The target is a response regulatory domain-containing protein from Alphaproteobacteria: MPDGQHRSVFLVEDEVMIRMMVSDMLEELGYSVAAEAGDIDEAVRLVQCTEFDIAILDVNVNGKVISPVAEAVQMRNRPFVFATGYGVQGLPEKFRDRPTLQKPFQMETLARMIETTLKGVAA

The starting binder is a nanobody, numbered sequentially along its chain: QLQLVESGGGLVQAGGSLRLSCTASGSAVWMGWFRQGPGKEREFVASINIRRYKTYYVDSVKGRFTISRDNAKNTLYLQMNSLKSEDTAVYYCAAAGFPDNEAELHWGKGTRVTVSS

A model of the two together, with the target as the first chain:
């Protein structure tokens, strides 16, 4: 657990109970949840005004693709990972090479993905 | 595979009370209630993180509904007081973190609650 780093996460997930579950996983792992959103418009707005170290983005939010949010996070020069139930084919074409969590995922998988993604940016 | 069986739905007058139960066939970390009213999308009502014993409610039910759990029986309860006609819905039990910490929802079949004026 990176106790001395206090890394923060922006979370986008439309299913409220899954969002609560992932938020609790993040806190148990020692991350803070800087903000969370359940729809695209809310997420785009929050990206503009929230400080965070990494974003976790569900690929499909209320039947809409995550592309506007992913583009906004990219413009903030922040790393992000996708969460998907559809594999890599569910990713927006522009972002198909990005780190991806396959749903359903466990806390250990989430931890490793975040850690790997944050280390990659620091290099 | 996780089985969720709801019970306790029925017809009740406005201002009345009902207690819903949901029995799970295995241990889940998260359990909760959603509801779907006539012609509406399914919406979140309440949930509980069993490991941290932390509860969540949608604003429209705060102070009226209480979620609780009997860990020995793997049974989730929703005590619904001061019921209103807008609480009329099919109520679904949901669980996540099964078998262990997986971020996926499992659903019951639902129990119907009708609140009459």
């Amino acid at each position: 657990m990176p106790d001395g780093q206090h890394r923060s996460v922006f979370l986008v997930e439309d299913e409220v109970m899954i969002r609560m579950m992932v938020s609790d996983m993040l806190e148990e792992l020692g991350y803070s949840v800087a903000a969370e959103a359940g729809d695209i418009d809310e997420a785009v707005r929050l990206v503009q005004c929230t400080e965070f170290d990494i974003a976790i983005l569900d690929v499909n939010v209320n039947g809409k693709v995550i592309s506007p949010v992913a583009e906004a996070v990219q413009m903030r020069n922040r790393p992000f990972v996708f969460a998907t139930g559809y594999g890599v084919q569910g990713l927006p074409e522009k972002f198909r090479d990005r780190p991806t969590l396959q749903k359903p995922f466990q806390m250990e998988t989430l931890a490793r993905m975040i850690e790997t993604t944050l280390k990659g940016v620091a290099a | 595979q996780l089985q969720l069986v709801e019970s306790g739905g029925g017809l009740v007058q406005a201002g009345g009370s009902l207690r819903l139960s949901c029995t799970a066939s295995g241990s889940a970390v998260w359990m909760g209630w959603f509801r779907q009213g006539p012609g509406k999308e399914r919406e979140f009502v309440a949930s509980i993180n069993i490991r941290r014993y932390k509860t969540y409610y949608v604003d429209s039910v705060k102070g009226r509904f209480t979620i609780s759990r009997d860990n020995a029986k793997n049974t989730l309860y929703l005590q619904m007081n001061s019921l209103k006609s807008e609480d009329t819905a099919v109520y679904y039990c949901a669980a996540a973190g099964f078998p262990d910490n997986e971020a996926e929802l499992h659903w019951g079949k639902g129990t119907r609650v009708t609140v009459s004026s």

Every structure and every effect on binding described here is a computed prediction, not a measurement.

## Candidate 1

What does Glu102→Met + Leu105→Phe do to the starting binder?

Prediction: It underperforms badly in silico, so the starting design remains the parent, the best design so far. In that parent, Glu102 rests against target Pro104, and Leu105 against target Glu15, Met17 and Ile18. The candidate cannot be placed reliably on the target. A rigid ring may fit poorly in place of leucine, though either mutation could be responsible.

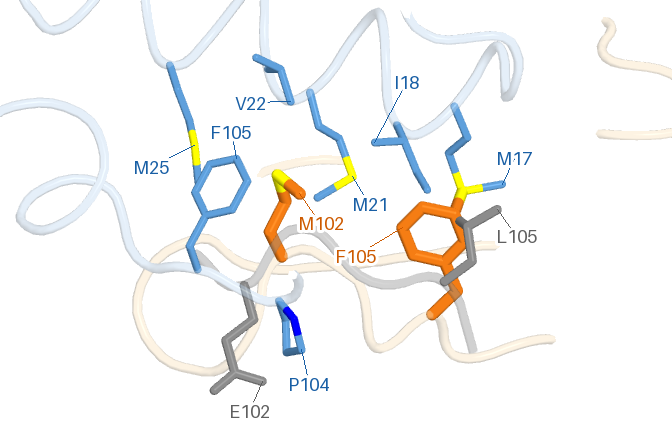
Glu102→Met + Leu105→Phe, with old side chains in gray, new ones in orange, and target residues including Met17, Ile18 and Pro104 in blue. Dashes in these pictures mark polar contacts in a single prediction; the text counts only contacts that most of the models share.

## Candidate 2

How does Ser47→Asp + Asp100→Asn compare with the parent?

Prediction: The predicted effect is negative, and the parent stays. Binder Ser47 grazes target Met17 and Met20, while binder Asp100 grazes target Gln106. No dependable arrangement emerges for the candidate. One possible cost is burying a charged aspartate beside hydrophobic methionines.

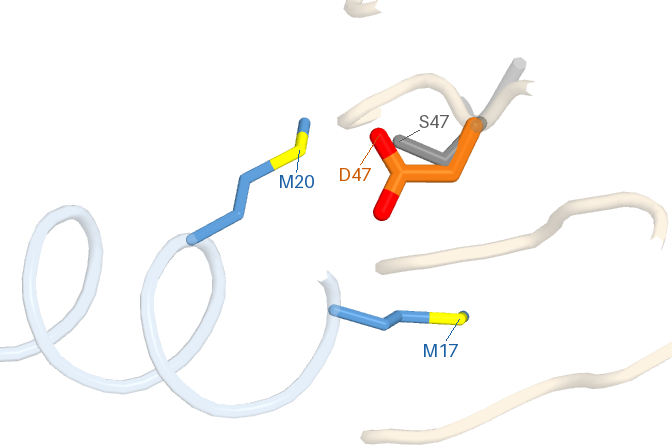
Ser47→Asp beside target Met17 and Met20.

## Candidate 3

What follows from adding hydrophobic bulk with Ala103→Leu + Glu104→Ile?

Prediction: The candidate is about level with the parent and is not kept. Binder Leu103 reaches target Met21 and Met25 and still touches target Phe105, but lacks alanine's backbone hydrogen bond to that residue. Binder Ile104 meets target Pro104, as glutamate does. The added packing and the lost bond may offset each other.

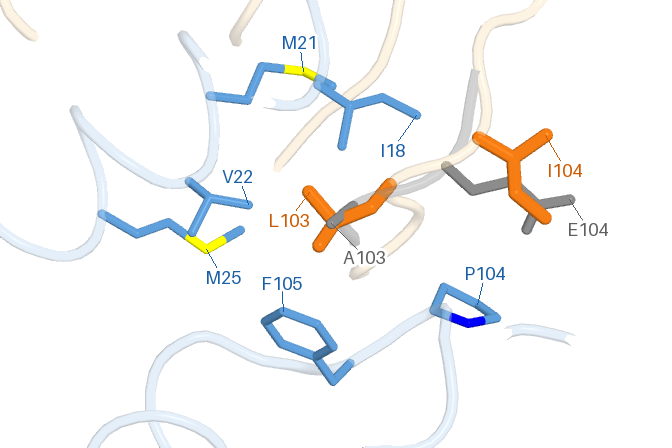
Ala103→Leu + Glu104→Ile with target Met21, Met25, Pro104 and Phe105.

## Candidate 4

Does Tyr56→Phe + Gly97→Ala + Glu102→Pro help or hurt?

Prediction: It underperforms by a wide margin in silico and is dropped. The parent's Tyr56 lies against target Met20 and hydrogen-bonds to target Asp24, which phenylalanine cannot do without a hydroxyl. Alanine adds bulk near target Met21, and proline constrains the backbone beside target Pro104. With no credible complex to inspect, these possible costs cannot be separated.

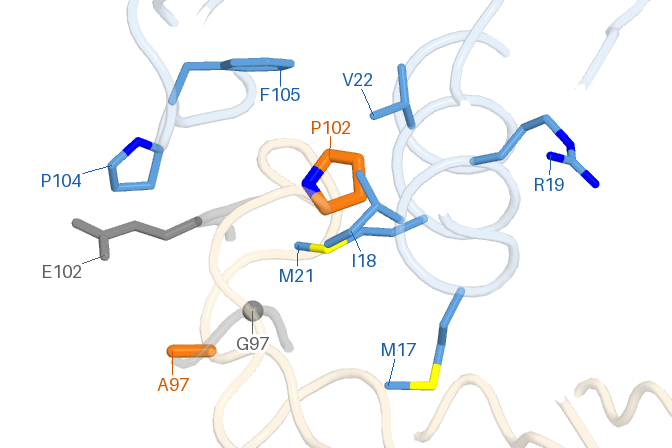
Glu102→Pro + Gly97→Ala laid onto the parent's pose, with target Met21, Pro104 and Phe105.

## Candidate 5

What happens with Trp30→Phe + Asn101→Gly + Ala103→Ile?

Prediction: This candidate outperforms the parent in silico and replaces it. Binder Phe30 keeps tryptophan's contacts with target Met21 and Asp24 and adds Met17 and Met20. Binder Ile103 gives up the backbone hydrogen bond to target Phe105 but nestles among target Ile18, Met21, Pro104 and Phe105. Binder position 101 makes only light contact before and after. Broader hydrophobic packing plausibly explains the gain, although no single mutation can be credited.

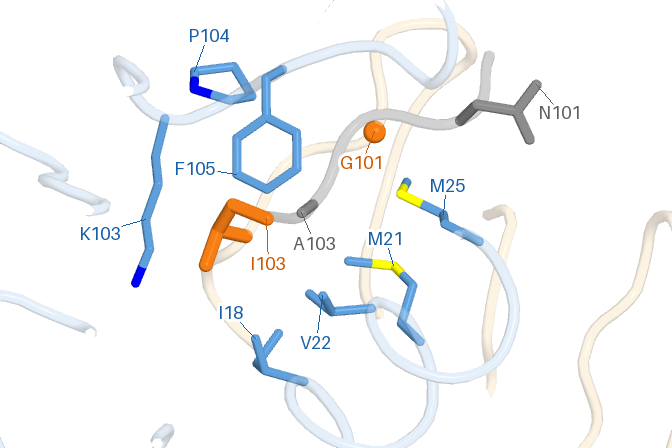
Ala103→Ile + Asn101→Gly with target Ile18, Met21, Pro104 and Phe105.

## Candidate 6

How does the new parent respond to Asn49→Asp + Ile103→Val?

Prediction: The predicted effect is strongly negative, so the pair is set aside. In the parent, Asn49 hydrogen-bonds to target Asp24 and Ile103 sits among hydrophobic side chains, whereas the candidate has no trustworthy placement. Aspartate removes a hydrogen-bond donor and would face another negative charge, a plausible cause that this pairing does not isolate.

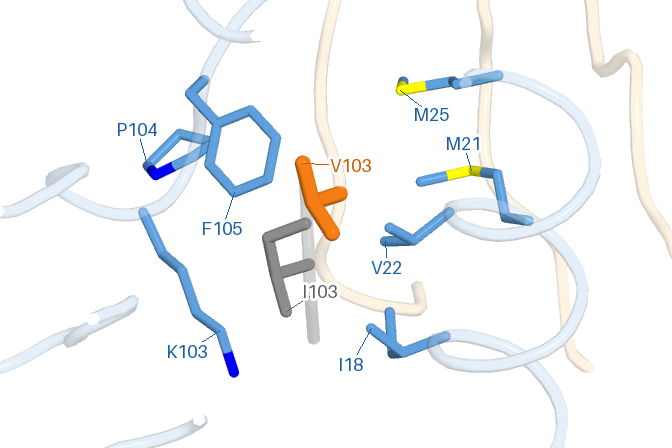
Ile103→Val with target Ile18, Met21, Pro104 and Phe105.

## Candidate 7

What does Gly32→Tyr do on its own?

Prediction: It underperforms severely in silico, and glycine stays. Binder Gly32 just brushes target Met17, and with tyrosine there the binding arrangement becomes uncertain. The likely reading is that this spot has no room for a large ring.

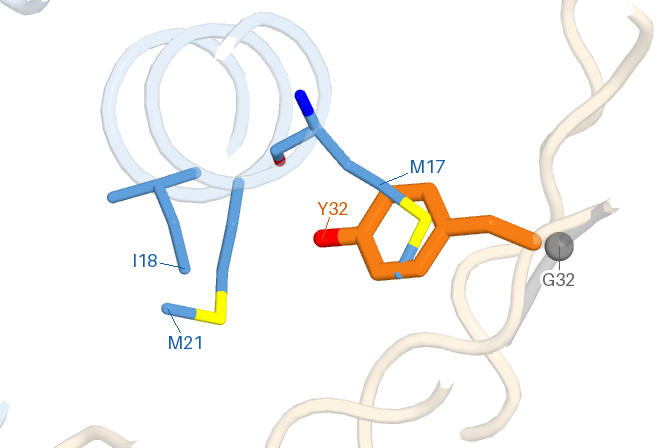
Gly32→Tyr laid onto the parent's pose, with target Met17, Ile18 and Met21.

## Candidate 8

What comes of exchanging a ring for a branched chain in Phe98→Ile?

Prediction: The effect is roughly neutral, and the parent is retained. Neither side chain touches the target consistently. Elsewhere, the salt bridge from binder Arg52 to target Glu28 disappears, suggesting that this particular pairing is dispensable here.

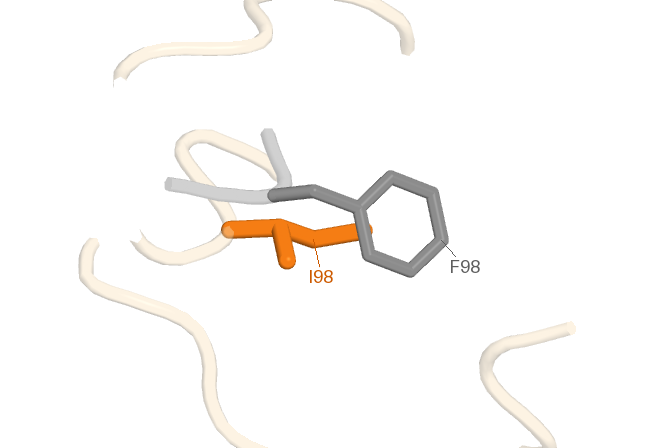
Phe98→Ile, with no target residue near enough to draw.

## Candidate 9

How does the more hydrophobic Asn49→Leu + Arg51→Met + Leu105→Phe fare?

Prediction: It falls far below the parent in silico and is discarded. Leucine cannot reproduce binder Asn49's hydrogen bond to target Asp24, nor methionine binder Arg51's salt bridge to target Glu28. Phenylalanine again replaces the leucine beside target Met17 and Ile18. No reliable complex is predicted. The acidic residues probably need polar partners, though the ring may share the blame.

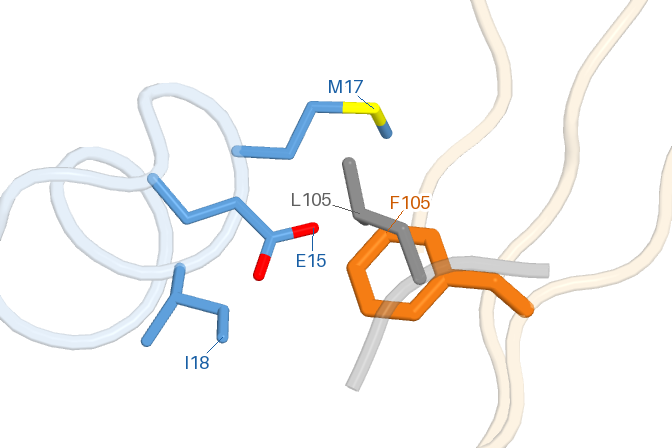
Leu105→Phe beside target Glu15, Met17 and Ile18.

## Candidate 10

What is the effect of Met31→Glu + Phe98→Ile + Asp100→Gly?

Prediction: Little changes in silico, and none of the mutations is carried forward. Binder position 31 skims target Met17 either way, and position 98 still has no lasting contact. Binder position 100 shifts its faint contacts from target Pro104 and Gln106 to Gln106 and Glu108. Such marginal involvement may explain the tolerance.

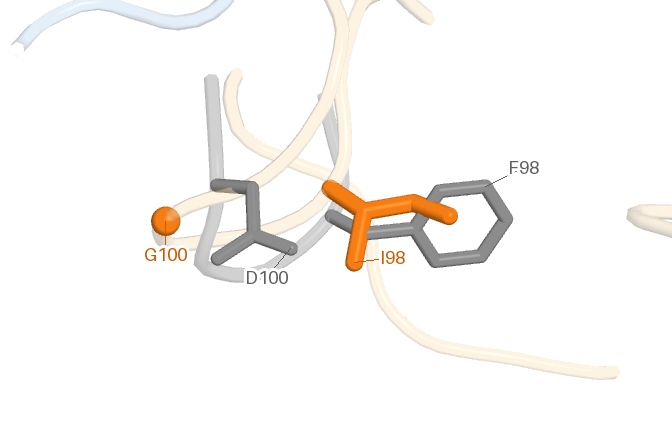
Asp100→Gly + Phe98→Ile, with the parent laid onto the candidate's pose and no target residue close enough to show.

## Candidate 11

Where does Val29→Met + Gly32→Trp rank against the parent?

Prediction: The predicted effect is large and negative, so the parent stands. Binder Val29 and Gly32 lightly touch target Met21 and Met17, respectively, and the enlarged candidate finds no convincing fit. Together with Gly32→Tyr, this suggests crowding at position 32, although the new methionine may contribute.

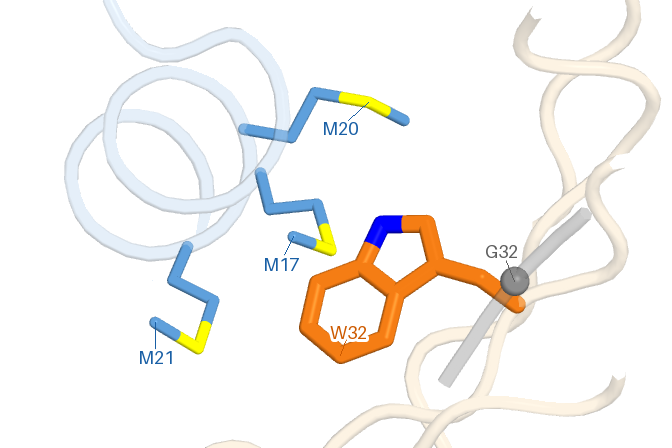
Gly32→Trp with target Met17, Met20 and Met21.

## Candidate 12

What happens when Gly101→Asn puts back the starting residue?

Prediction: The candidate outperforms in silico and becomes the parent. Where glycine only brushes target Pro104 and Phe105, binder Asn101 settles against target Met25. Binder Ile103 gains contact with target Val22 and a backbone hydrogen bond to target Phe105, while binder Glu104 meets target Pro104. Asparagine seems to seat the whole loop better, outweighing a lost salt bridge between binder Lys54 and target Glu27.

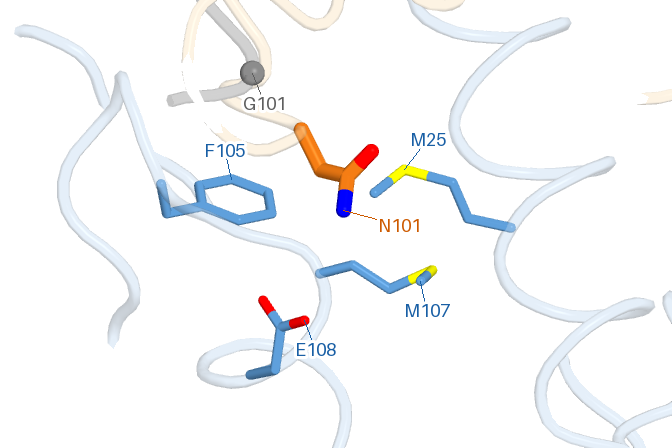
Gly101→Asn with target Met25, Phe105, Met107 and Glu108.

## Candidate 13

Is Ala94→Gln + Gly97→Val + Asn101→Met a gain, a loss or neither?

Prediction: It underperforms heavily in silico and is not adopted. Binder position 94 still touches target Met17, but Val97 loses glycine's light contact with target Met21, and Met101 leaves target Met25 to graze Lys103 and Pro104. Binder Ile103 loses target Val22 and its backbone bond to target Phe105, and binder Phe34 loses target Met17. The loop appears to be displaced, and new contacts from binder Phe98 to target Met21 and binder Lys54 to target Glu27 do not compensate.

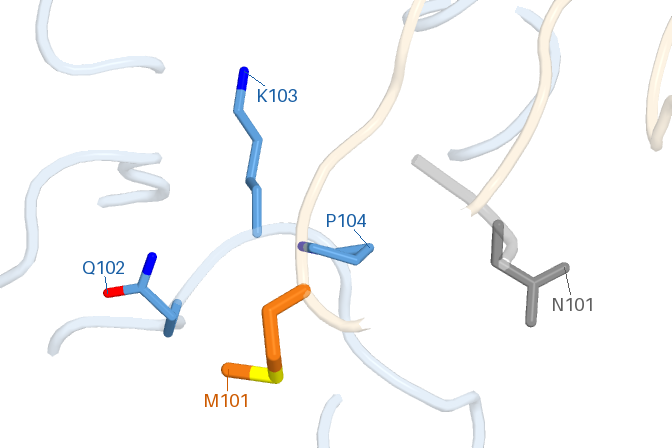
Asn101→Met near target Gln102, Lys103 and Pro104, with the parent laid onto the candidate's pose.

## Candidate 14

What does trimming side chains with Ile50→Val + Ile103→Val do?

Prediction: The predicted effect is positive, and both mutations pass into the parent. Binder Val103 keeps target Ile18, Val22 and Phe105, including the backbone bond, and trades target Met25 for Met21 and Met107. Binder Asn101 also reaches target Met107. Valine may let the loop sit more snugly, though binder position 50, without a stable target contact in either form, could help indirectly. The result also points toward Asn49→Asp as the problem in candidate 6, although that parent differs.

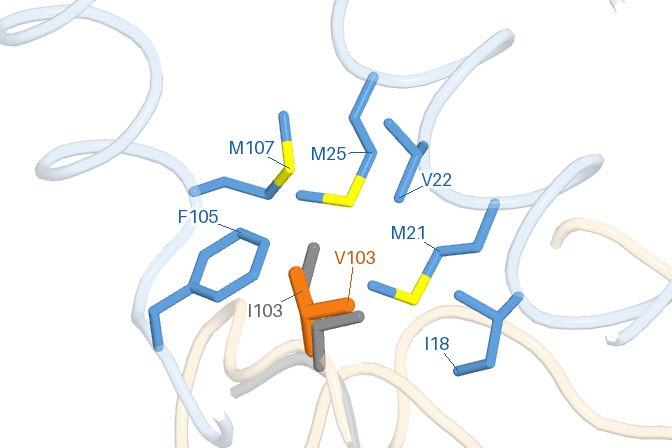
Ile103→Val among target Ile18, Met21, Val22, Met25, Phe105 and Met107.

## Candidate 15

How does Glu102→Asp, the same charge on a shorter side chain, compare?

Prediction: It underperforms in silico, so glutamate is kept. Both residues touch target Pro104, but their neighbors change. Binder Asn101 loses its contact with target Met107 and its hydrogen bond to target Glu108, and binder Val103 loses its backbone bond to target Phe105. Even a conservative mutation can apparently unsettle the surrounding loop.

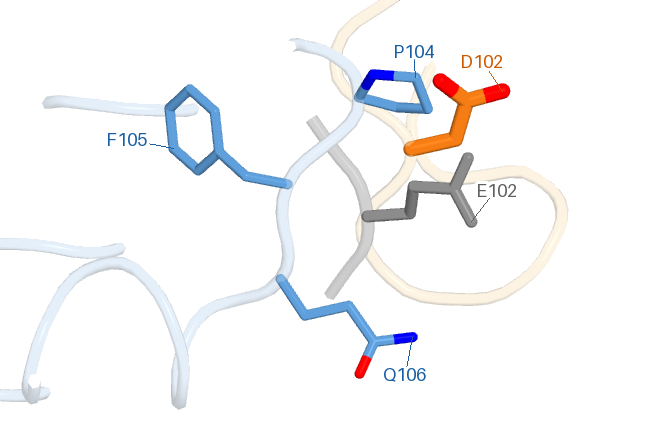
Glu102→Asp beside target Pro104, Phe105 and Gln106.

## Candidate 16

What results from adding a methyl group with Gly97→Ala?

Prediction: The predicted effect is sharply negative, and the parent is unchanged. Glycine's slight contact with target Met21 vanishes, and binder Asn101 loses its packing against target Met25 and Met107 and its hydrogen bond to target Glu108. A salt bridge from binder Lys54 to target Glu27 does not make up the difference. Every candidate that replaces Gly97 fares much worse, so the loop probably relies on glycine's small size or backbone freedom.

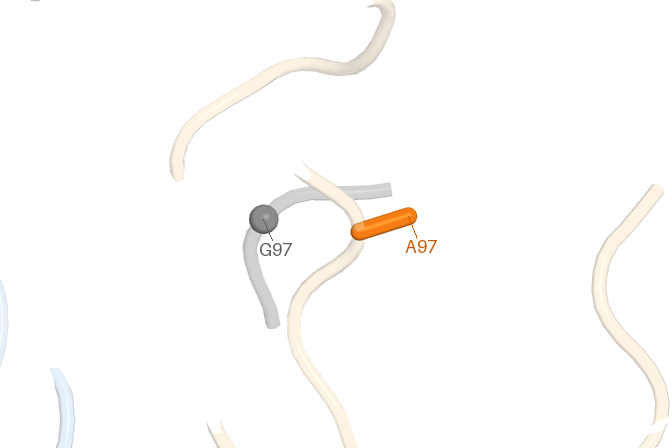
Gly97→Ala, with the parent laid onto the candidate's pose and no target residue within drawing range.

## What the predictions favor

Candidate 14 is the best design overall: QLQLVESGGGLVQAGGSLRLSCTASGSAVFMGWFRQGPGKEREFVASINVRRYKTYYVDSVKGRFTISRDNAKNTLYLQMNSLKSEDTAVYYCAAAGFPDNEVELHWGKGTRVTVSS

It differs from the start by Trp30→Phe + Ile50→Val + Ala103→Val and far outperforms it in silico, although its interface is predicted with only moderate confidence.

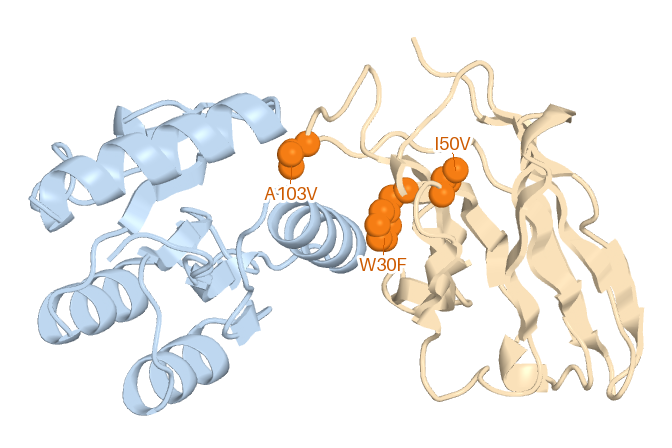
The final complex, with the target in pale blue, the binder in pale orange, and side chains that differ from the start as orange spheres.

The predictions favor hydrophobic cover for the target's methionine-rich helical surface. Binder Phe30, Phe34, Phe44, Tyr56 and Leu105 spread over target Val16, Met17, Ile18, Met20 and Met21. The adjoining acidic residues suit hydrogen-bond donors and positive charges: binder Asn49, Tyr56 and Lys54 for target Asp24, and binder Arg51 and Arg52 for target Glu28.

Where the target's helices meet its Pro104–Phe105 loop, the favored binder has a compact, branched Val103 with a backbone bond to target Phe105. Around it, binder Glu102 and Glu104 lie against target Pro104, and binder Asn101 hydrogen-bonds to target Met107 and Glu108.

The predictions argue against large rings at binder position 32, replacing Gly97 and shortening Glu102. More tentatively, since these mutations appear only in combinations, they disfavor aspartate at binder position 47 or 49, phenylalanine at binder position 105, and removing the polar partners of target Asp24 and Glu28.